Researcher: Which surface of the target, a RES domain-containing protein, does this 65-residue minibinder cover?

Target sequence: MKVYRLSKTQYAEDLKGTGAKLFGGRWNHIDSPCIYTASSRALCVLEYAVNSHIDFIPRALSMCVFEIDESQVFTVNEKDLPGNWRNTPAPKATKDFGTNLLTLQKGILKIPSIIIPQEYNFIINPLAKQPCFKLLETTDFVFDLRIKENASTQ

Starting binder: MTIKELIKTNPKKSKELLELIAYYIDAFTQMKNEEQVKESIKIQLKRLGLGDDYYEEVKEEAKKQ

Backbone model:
């Protein structure tokens, strides 16, 4: 099945999860590499827009398409998540939860999106011993800044 | 010494500093919180033997990307 990530073009072909390793994320601690993806291009763009600051949106973006091995998808149901899983800032509990599953060699975590919980993020483990993903393509993506336009700019 | 001067004159730290700058946007897309982004960068700066005051230079260079 296909999953999607917006990435800075300079690093669009990074298959090592370098950004998540360097900074951590909602579902991983620093030093636990992973690749955050979404179930559709539209969800991918929405989450990028919600999570990014306009001053830091890169000048060159690529839409990355990954093929994932569905047999290695570990589905996480909302009822089994930490109770504070949608909190901002990202709680330690969600970082612990995701890091534990990656350390247990889960290939791909399917987790509800905090933005649209009926849709999913797929968190790829680049350190899984059994191969579970590949990069199919990268294409130039123009981010429409009207998505982040302030309503008071009228 | 500025982060630009370190990048030019210290080959060992140059790669890691360039990665911090280049991947800065990933921290936001993964955590949604500037204070958590700042703490993560301070950890990486400390691993390079650099002080916390370099955080603002990383942030300013990331805006130019």
């Amino acid at each position: 099945m296909k999953v999607y990530r917006l990435s800075k073009t300079q690093y669009a072909e990074d298959l090592k999860g370098t950004g998540a390793k360097l900074f951590g994320g909602r579902w991983n601690h620093i030093d636990s590499p992973c690749i955050y993806t979404a179930s559709s291009r539209a969800l991918c763009v929405l989450e990028y827009a919600v999570n990014s600051h306009i001053d830091f949106i890169p000048r060159a973006l690529s839409m990355c398409v990954f093929e994932i091995d569905e047999s290695q998808v570990f589905t996480v149901n909302e009822k089994d998540l930490p109770g504070n899983w949608r909190n901002t800032p990202a709680p330690k509990a969600t970082k612990d939860f995701g890091t534990n599953l990656l350390t247990l060699q889960k290939g791909i975590l399917k987790i509800p999106s905090i933005i649209i919980p009926q849709e999913y993020n797929f968190i790829i483990n680049p350190l899984a011993k059994q191969p579970c993903f590949k990069l199919l393509e990268t294409t130039d993506f123009v981010f429409d800044l009207r998505i982040k336009e302030n309503a008071s700019t009228q | 010494m500025t982060i630009k001067e370190l990048i030019k004159t210290n080959p060992k730290k140059s790669k890691e500093l360039l990665e911090l700058i280049a991947y800065y946007i990933d921290a936001f897309t993964q955590m949604k919180n500037e204070e958590q982004v700042k703490e993560s960068i301070k950890i990486q700066l400390k691993r390079l033997g650099l002080g916390d005051d370099y955080y603002e230079e990383v942030k300013e260079e990331a805006k130019k990307q």

Modeller: It covers the target helix bearing L22 and F23, the following loop through R26 and D31, the strand from R5 to K8, and patches around F56 and P89. The binder mostly uses helices 2 and 3 and the loop between them, with some help from helix 4. All structures and outcomes here are computed predictions, untested by experiment. Each step starts from the best design so far, the baseline.

Researcher: Is binding lower or higher after the binder replacements L20→I, Y23→G and N33→T?

Modeller: Much lower, by prediction, so the baseline stays. Binder Y23 lies against target Y11, T18, G19, L22 and F23 and hydrogen-bonds to target D14, whereas glycine only grazes target F23. Binder I20 hardly reaches the target, T33 leaves target P89, and binder D26 loses its salt bridge to target R5. The missing ring is a plausible cause, but this step does not isolate it.

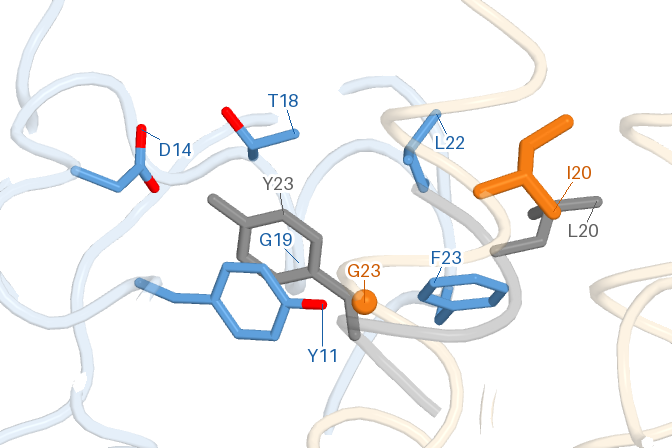
Y23→G and L20→I near target Y11, D14, L22 and F23, with old side chains gray, new ones orange and target residues blue. Each close-up shows one of several predicted models, with close polar atoms joined by dashes; the text follows the consensus of the predictions, so the two can differ.

Researcher: If we make S40→D, I43→L and A62→E, do we lose affinity?

Modeller: Yes, predicted affinity falls sharply, and none is kept. In the baseline, binder S40 touches target F23 and hydrogen-bonds to its backbone, binder I43 meets target I30, and binder A62 skims target F56. The variant cannot be placed reliably, so a poor fit between aspartate's charge and that backbone is only a guess.

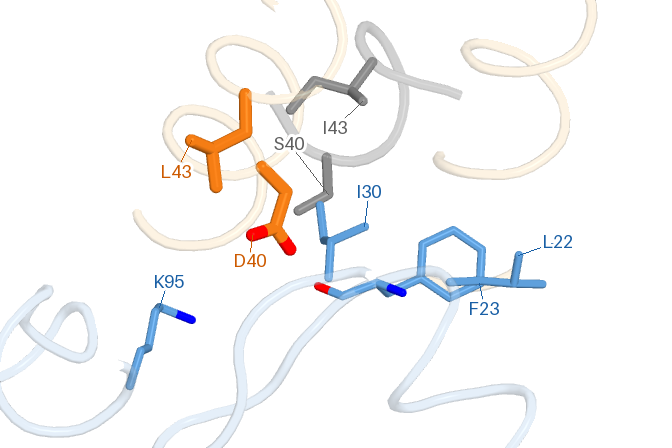
S40→D and I43→L near target L22, F23, I30 and K95.

Researcher: Will the target be bound less tightly after E19→A, F28→Y and K63→A?

Modeller: Yes, far less tightly in the model, so the baseline stands. Binder F28 nestles against target N51, S52 and F56, binder K63 rests on target D55 and F56, and binder E19 is peripheral. Tyrosine's added hydroxyl may be hard to accommodate, but there is no dependable bound structure to show it.

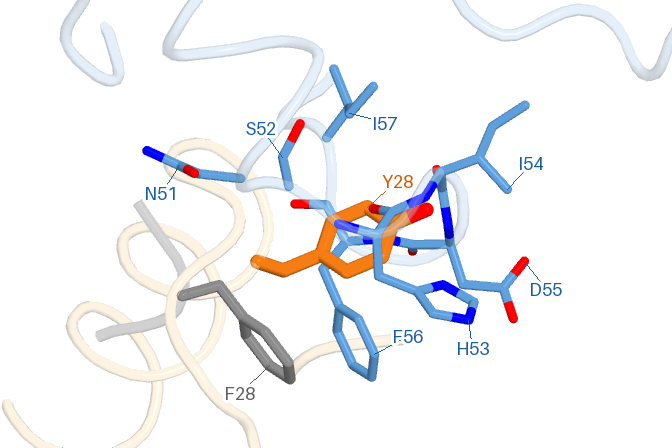
F28→Y, with the variant overlaid on the earlier pose, near target N51, S52 and F56.

Researcher: Should I prioritize F28→S, Q30→K and N33→W when choosing binders to make?

Modeller: No, set them aside; computed binding drops steeply. Serine removes the ring at binder position 28. Lysine adds charge where binder Q30 fits against target A20 and Y36, and tryptophan adds bulk beside target P89. Any of these could hurt, and how this variant sits on the target is uncertain.

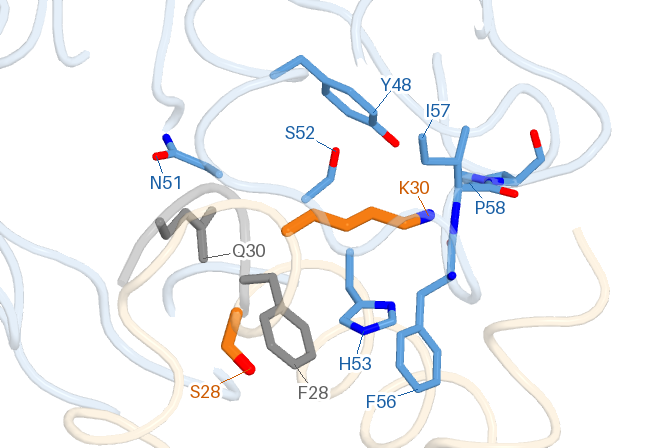
Q30→K and F28→S, with the variant overlaid on the earlier pose, near target Y48, N51, S52 and F56.

Researcher: Would the binder bind better or worse after V37→I?

Modeller: Better, the prediction says, and this becomes the baseline. Binder V37, in helix 3, has no lasting target contact, while isoleucine reaches target F23. Its extra carbon probably improves hydrophobic packing around that ring. Elsewhere, binder K64 gains a backbone hydrogen bond to target R59, and binder K32 comes near target K95, another positive charge.

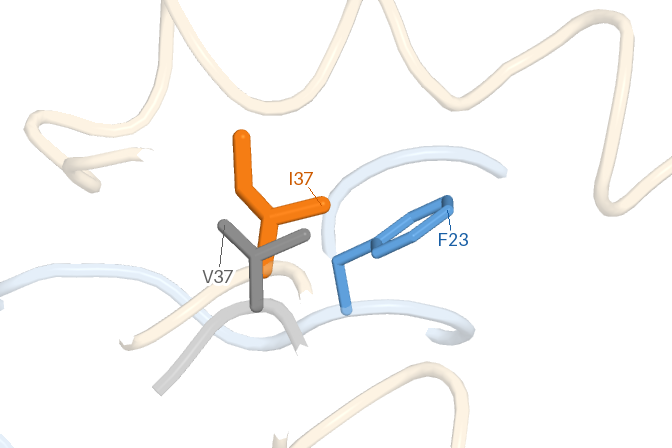
V37→I beside target F23.

Researcher: Does Y23→G alone give stronger binding than the baseline?

Modeller: No, modelled binding weakens greatly, so tyrosine stays. Glycine gives up the hydrogen bond to target D14 and the broad contact with the target helix, barely brushing target Y11 and F23. In this setting the ring seems to supply important packing, and glycine may also loosen binder helix 2.

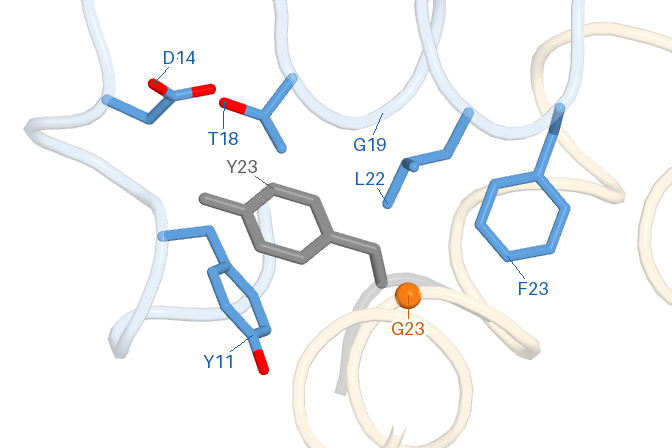
Y23→G among target Y11, D14, T18, G19, L22 and F23.

Researcher: Is binding lower or higher after M31→E, N33→S and K64→D?

Modeller: Lower, as computed, so these are dropped. In the binder's loop, M31 leans on target R26; glutamate forms a salt bridge with it, pairs backbones with target A90 and touches target I114. Binder S33 meets target P89, and binder D64 keeps the bond to target R59. However, binder K32 and I43 lose target G25 and I30, respectively. The contacts do not clearly explain the decline.

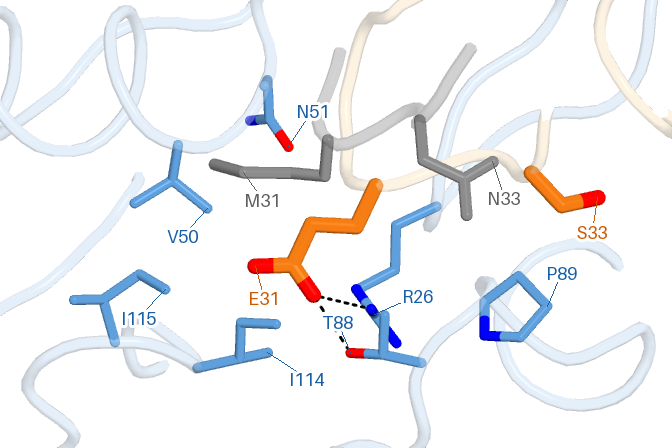
M31→E and N33→S near target R26, T88, P89 and I114.

Researcher: If we make Y24→S, K32→T and S40→Q, do we lose affinity?

Modeller: Yes, a large loss is predicted, and the baseline holds. Binder position 24 trades target F56 for F23, and position 32 moves from target F23, G24 and G25 to N51. Binder Q40 touches target F23 and I30 but lacks serine's hydrogen bond. The unchanged binder Q30 loses target A20, Y36 and its backbone pairing with target R26, which suggests that the whole loop region shifts.

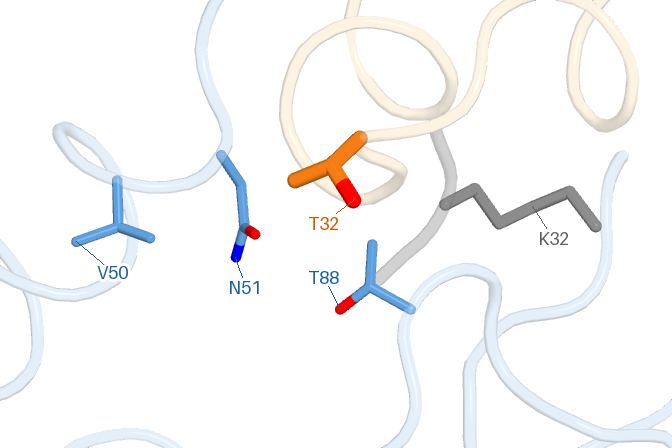
K32→T, with the old binder overlaid on the new pose, near target V50, N51 and T88.

Researcher: Will the target be bound less tightly after Q30→Y, K32→N and Q36→E?

Modeller: No, more tightly by prediction, and all three enter the baseline. Binder Y30 keeps the backbone pairing with target R26 and lays its ring against target G19, A20, F23 and Y36. Binder N32 hydrogen-bonds to the backbone of target G24 and removes a positive charge near target K95, with which binder E36 now forms a salt bridge. Packing and charge matching may both help, but their shares cannot be separated.

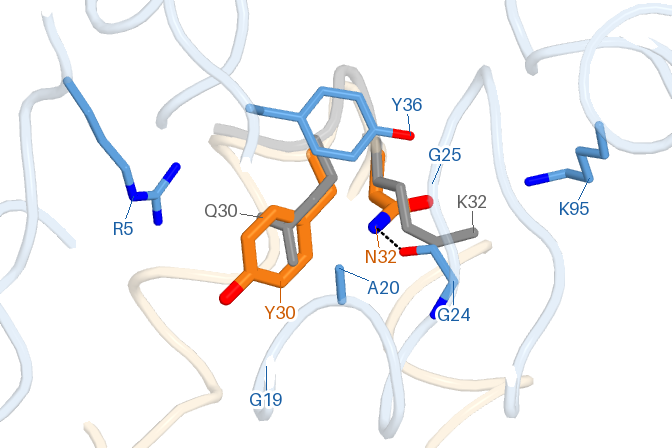
Q30→Y and K32→N near target G19, A20, G24, Y36 and K95.

Researcher: Should I prioritize Y23→L, E34→W and S40→L?

Modeller: No, leave them out; expected binding falls a long way. Binder L23 covers much the same surface as tyrosine but cannot hydrogen-bond to target D14. Binder L40 likewise keeps nonpolar contact while losing the bond to the target F23 backbone. Binder position 34 switches from target F56 to H53, and binder I37 comes off target F23. Added hydrophobicity apparently does not make up for these losses.

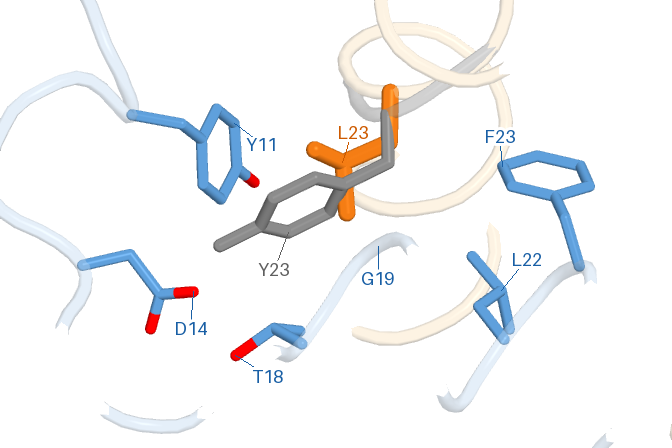
Y23→L among target Y11, D14, T18, L22 and F23.

Researcher: Would the binder bind better or worse after E19→L, N33→T and I41→T?

Modeller: Better in the model, making this the new baseline. Binder T33 settles against target P89, which asparagine only skims. Binder L19 stays marginal beside target L22, and binder T41 has less contact with target F23 than isoleucine does. Meanwhile, binder Y23 gains target L22 and binder Y24 gains target F23, although binder E36 loses its bond to target A90. Repacking may explain the gain, but no single replacement can take the credit.

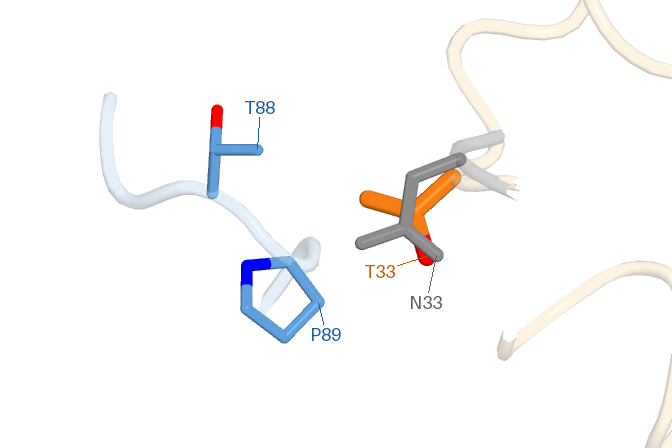
N33→T beside target T88 and P89.

Researcher: Does Y23→G with I25→L and T29→S give stronger binding than the baseline?

Modeller: No; predicted binding roughly matches the baseline, which stays. Glycine again sheds most of tyrosine's contacts. This time binder L25 keeps target F56 and P58 while adding target K8 and a backbone hydrogen bond to target Y48, and binder S29 preserves threonine's contacts with target R5 and Y48. Binder L19 and D26 gain hydrogen bonds to target Y11 and S7, respectively. These may compensate, so the cost of losing the ring seems to depend on its surroundings.

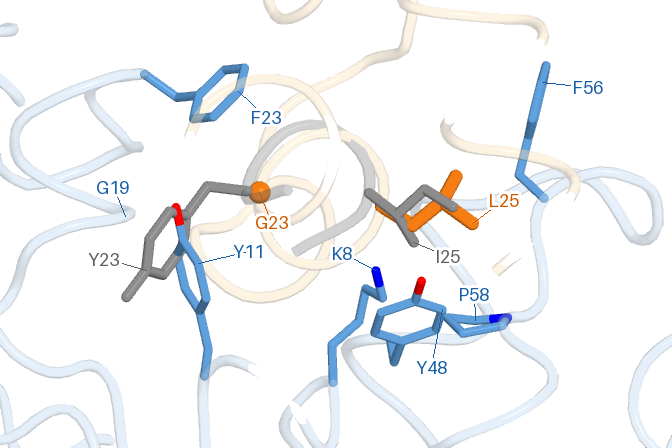
Y23→G and I25→L near target K8, Y11, F23, Y48, F56 and P58.

Researcher: Is binding lower or higher after L20→R, Y24→F and E34→D?

Modeller: Far lower, by computation, so none carries forward. Binder position 20 leaves target F23 for L22, and position 34 leaves target F56 for H53, while binder F24 keeps tyrosine's partners. Binder A22 and D26 also lose contacts around target K8. Poorer cover of the target's aromatic rings and strand may be responsible.

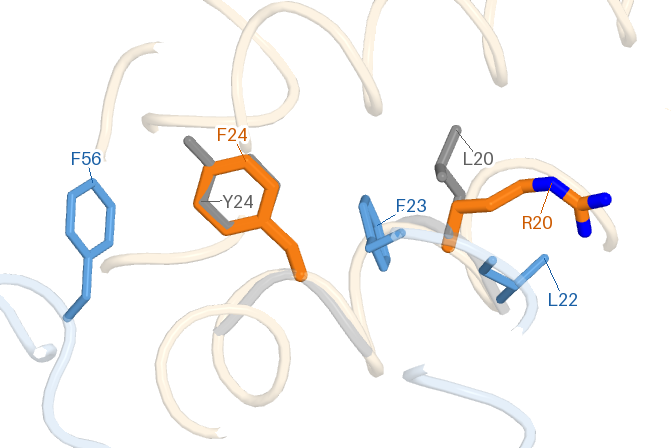
Y24→F and L20→R near target L22, F23 and F56.

Researcher: If we make E36→D, do we lose affinity?

Modeller: No, predicted affinity is about the same, and the baseline keeps glutamate. The shorter aspartate loses the salt bridge to target K95 and scarcely reaches target P89 and A90. That bridge therefore appears to contribute little here, as is common for charge pairs exposed to water.

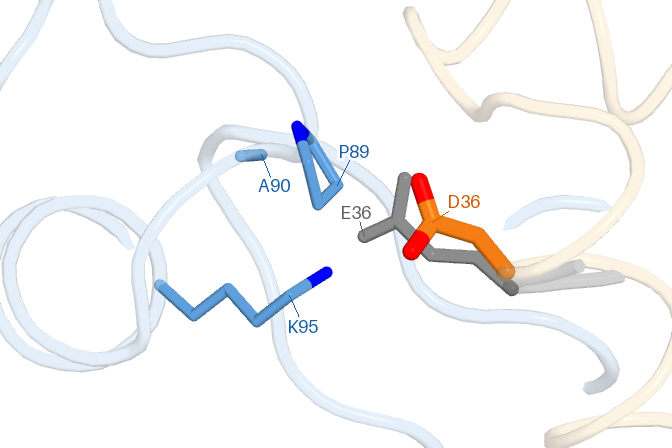
E36→D near target P89, A90 and K95.

Researcher: Will the target be bound less tightly after A22→Q, F28→V and S40→I?

Modeller: Yes, less tightly as modelled, so the baseline is unchanged. Binder Q22 still touches target Y11 but lacks alanine's backbone bond to target K8. The smaller binder V28 keeps target N51 and S52 but misses F56. Binder I40 cannot make serine's hydrogen bond and reaches target I30, which binder I43 loses. Each replacement gives something up, so the cause may be shared.

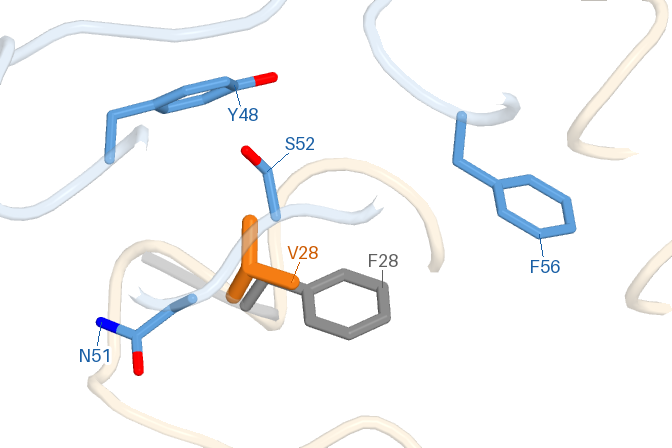
F28→V near target Y48, N51, S52 and F56.

Researcher: Should I prioritize I25→W, A27→W and N32→L?

Modeller: No, pass over them; predicted binding is much weaker. Binder W25 exchanges target P58 for H53, and binder W27 meets target Y48 and S52, whereas alanine faces target F23. Binder L32 touches target G25 without asparagine's bond to target G24, and binder D26 lets go of target S7 and K8. The bulky rings probably push helix 2 into a different position.

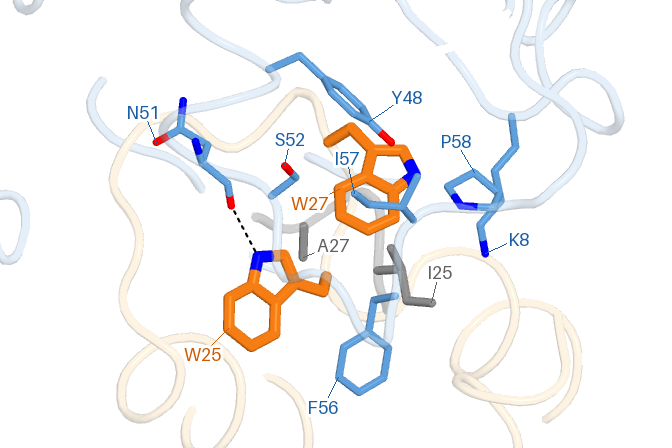
A27→W and I25→W, with the old binder overlaid on the new pose, near target Y48, S52, F56 and P58.

Researcher: Which design is best overall?

Modeller: The one carrying V37→I, Q30→Y, K32→N, Q36→E, E19→L, N33→T and I41→T. It is predicted to bind far better than the start, with a confidently modelled interface.

Final binder: MTIKELIKTNPKKSKELLLLIAYYIDAFTYMNTEEEIKESTKIQLKRLGLGDDYYEEVKEEAKKQ

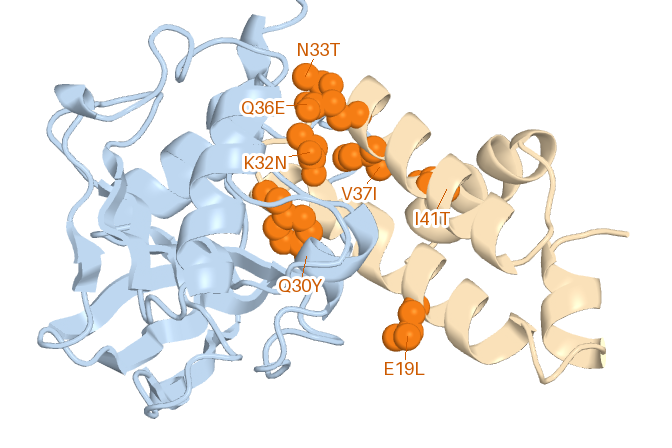
The final complex, with the target pale blue, the binder pale orange and side chains that differ from the start as orange spheres.

Researcher: What does this target want from a binder?

Modeller: The predictions favor nonpolar cover around target F23, supplied by binder L20, Y23, Y24, a small A27 and I37, the only replacement shown to help on its own. They also favor binder I25 or L25 and an aromatic F28 near target F56, binder D26 opposite target R5, and binder Y30 pairing its backbone with target R26. Neutral polar side chains suit binder positions 32 and 33, and a small hydrogen-bonding serine suits position 40, while position 36 accepts either acid.

They disfavor removing binder Y23 without compensating contacts. Larger or charged side chains at binder position 40, replacements of F28, arginine at 20 and tryptophans at 25 and 27 also look best avoided, though those warnings all come from combined replacements.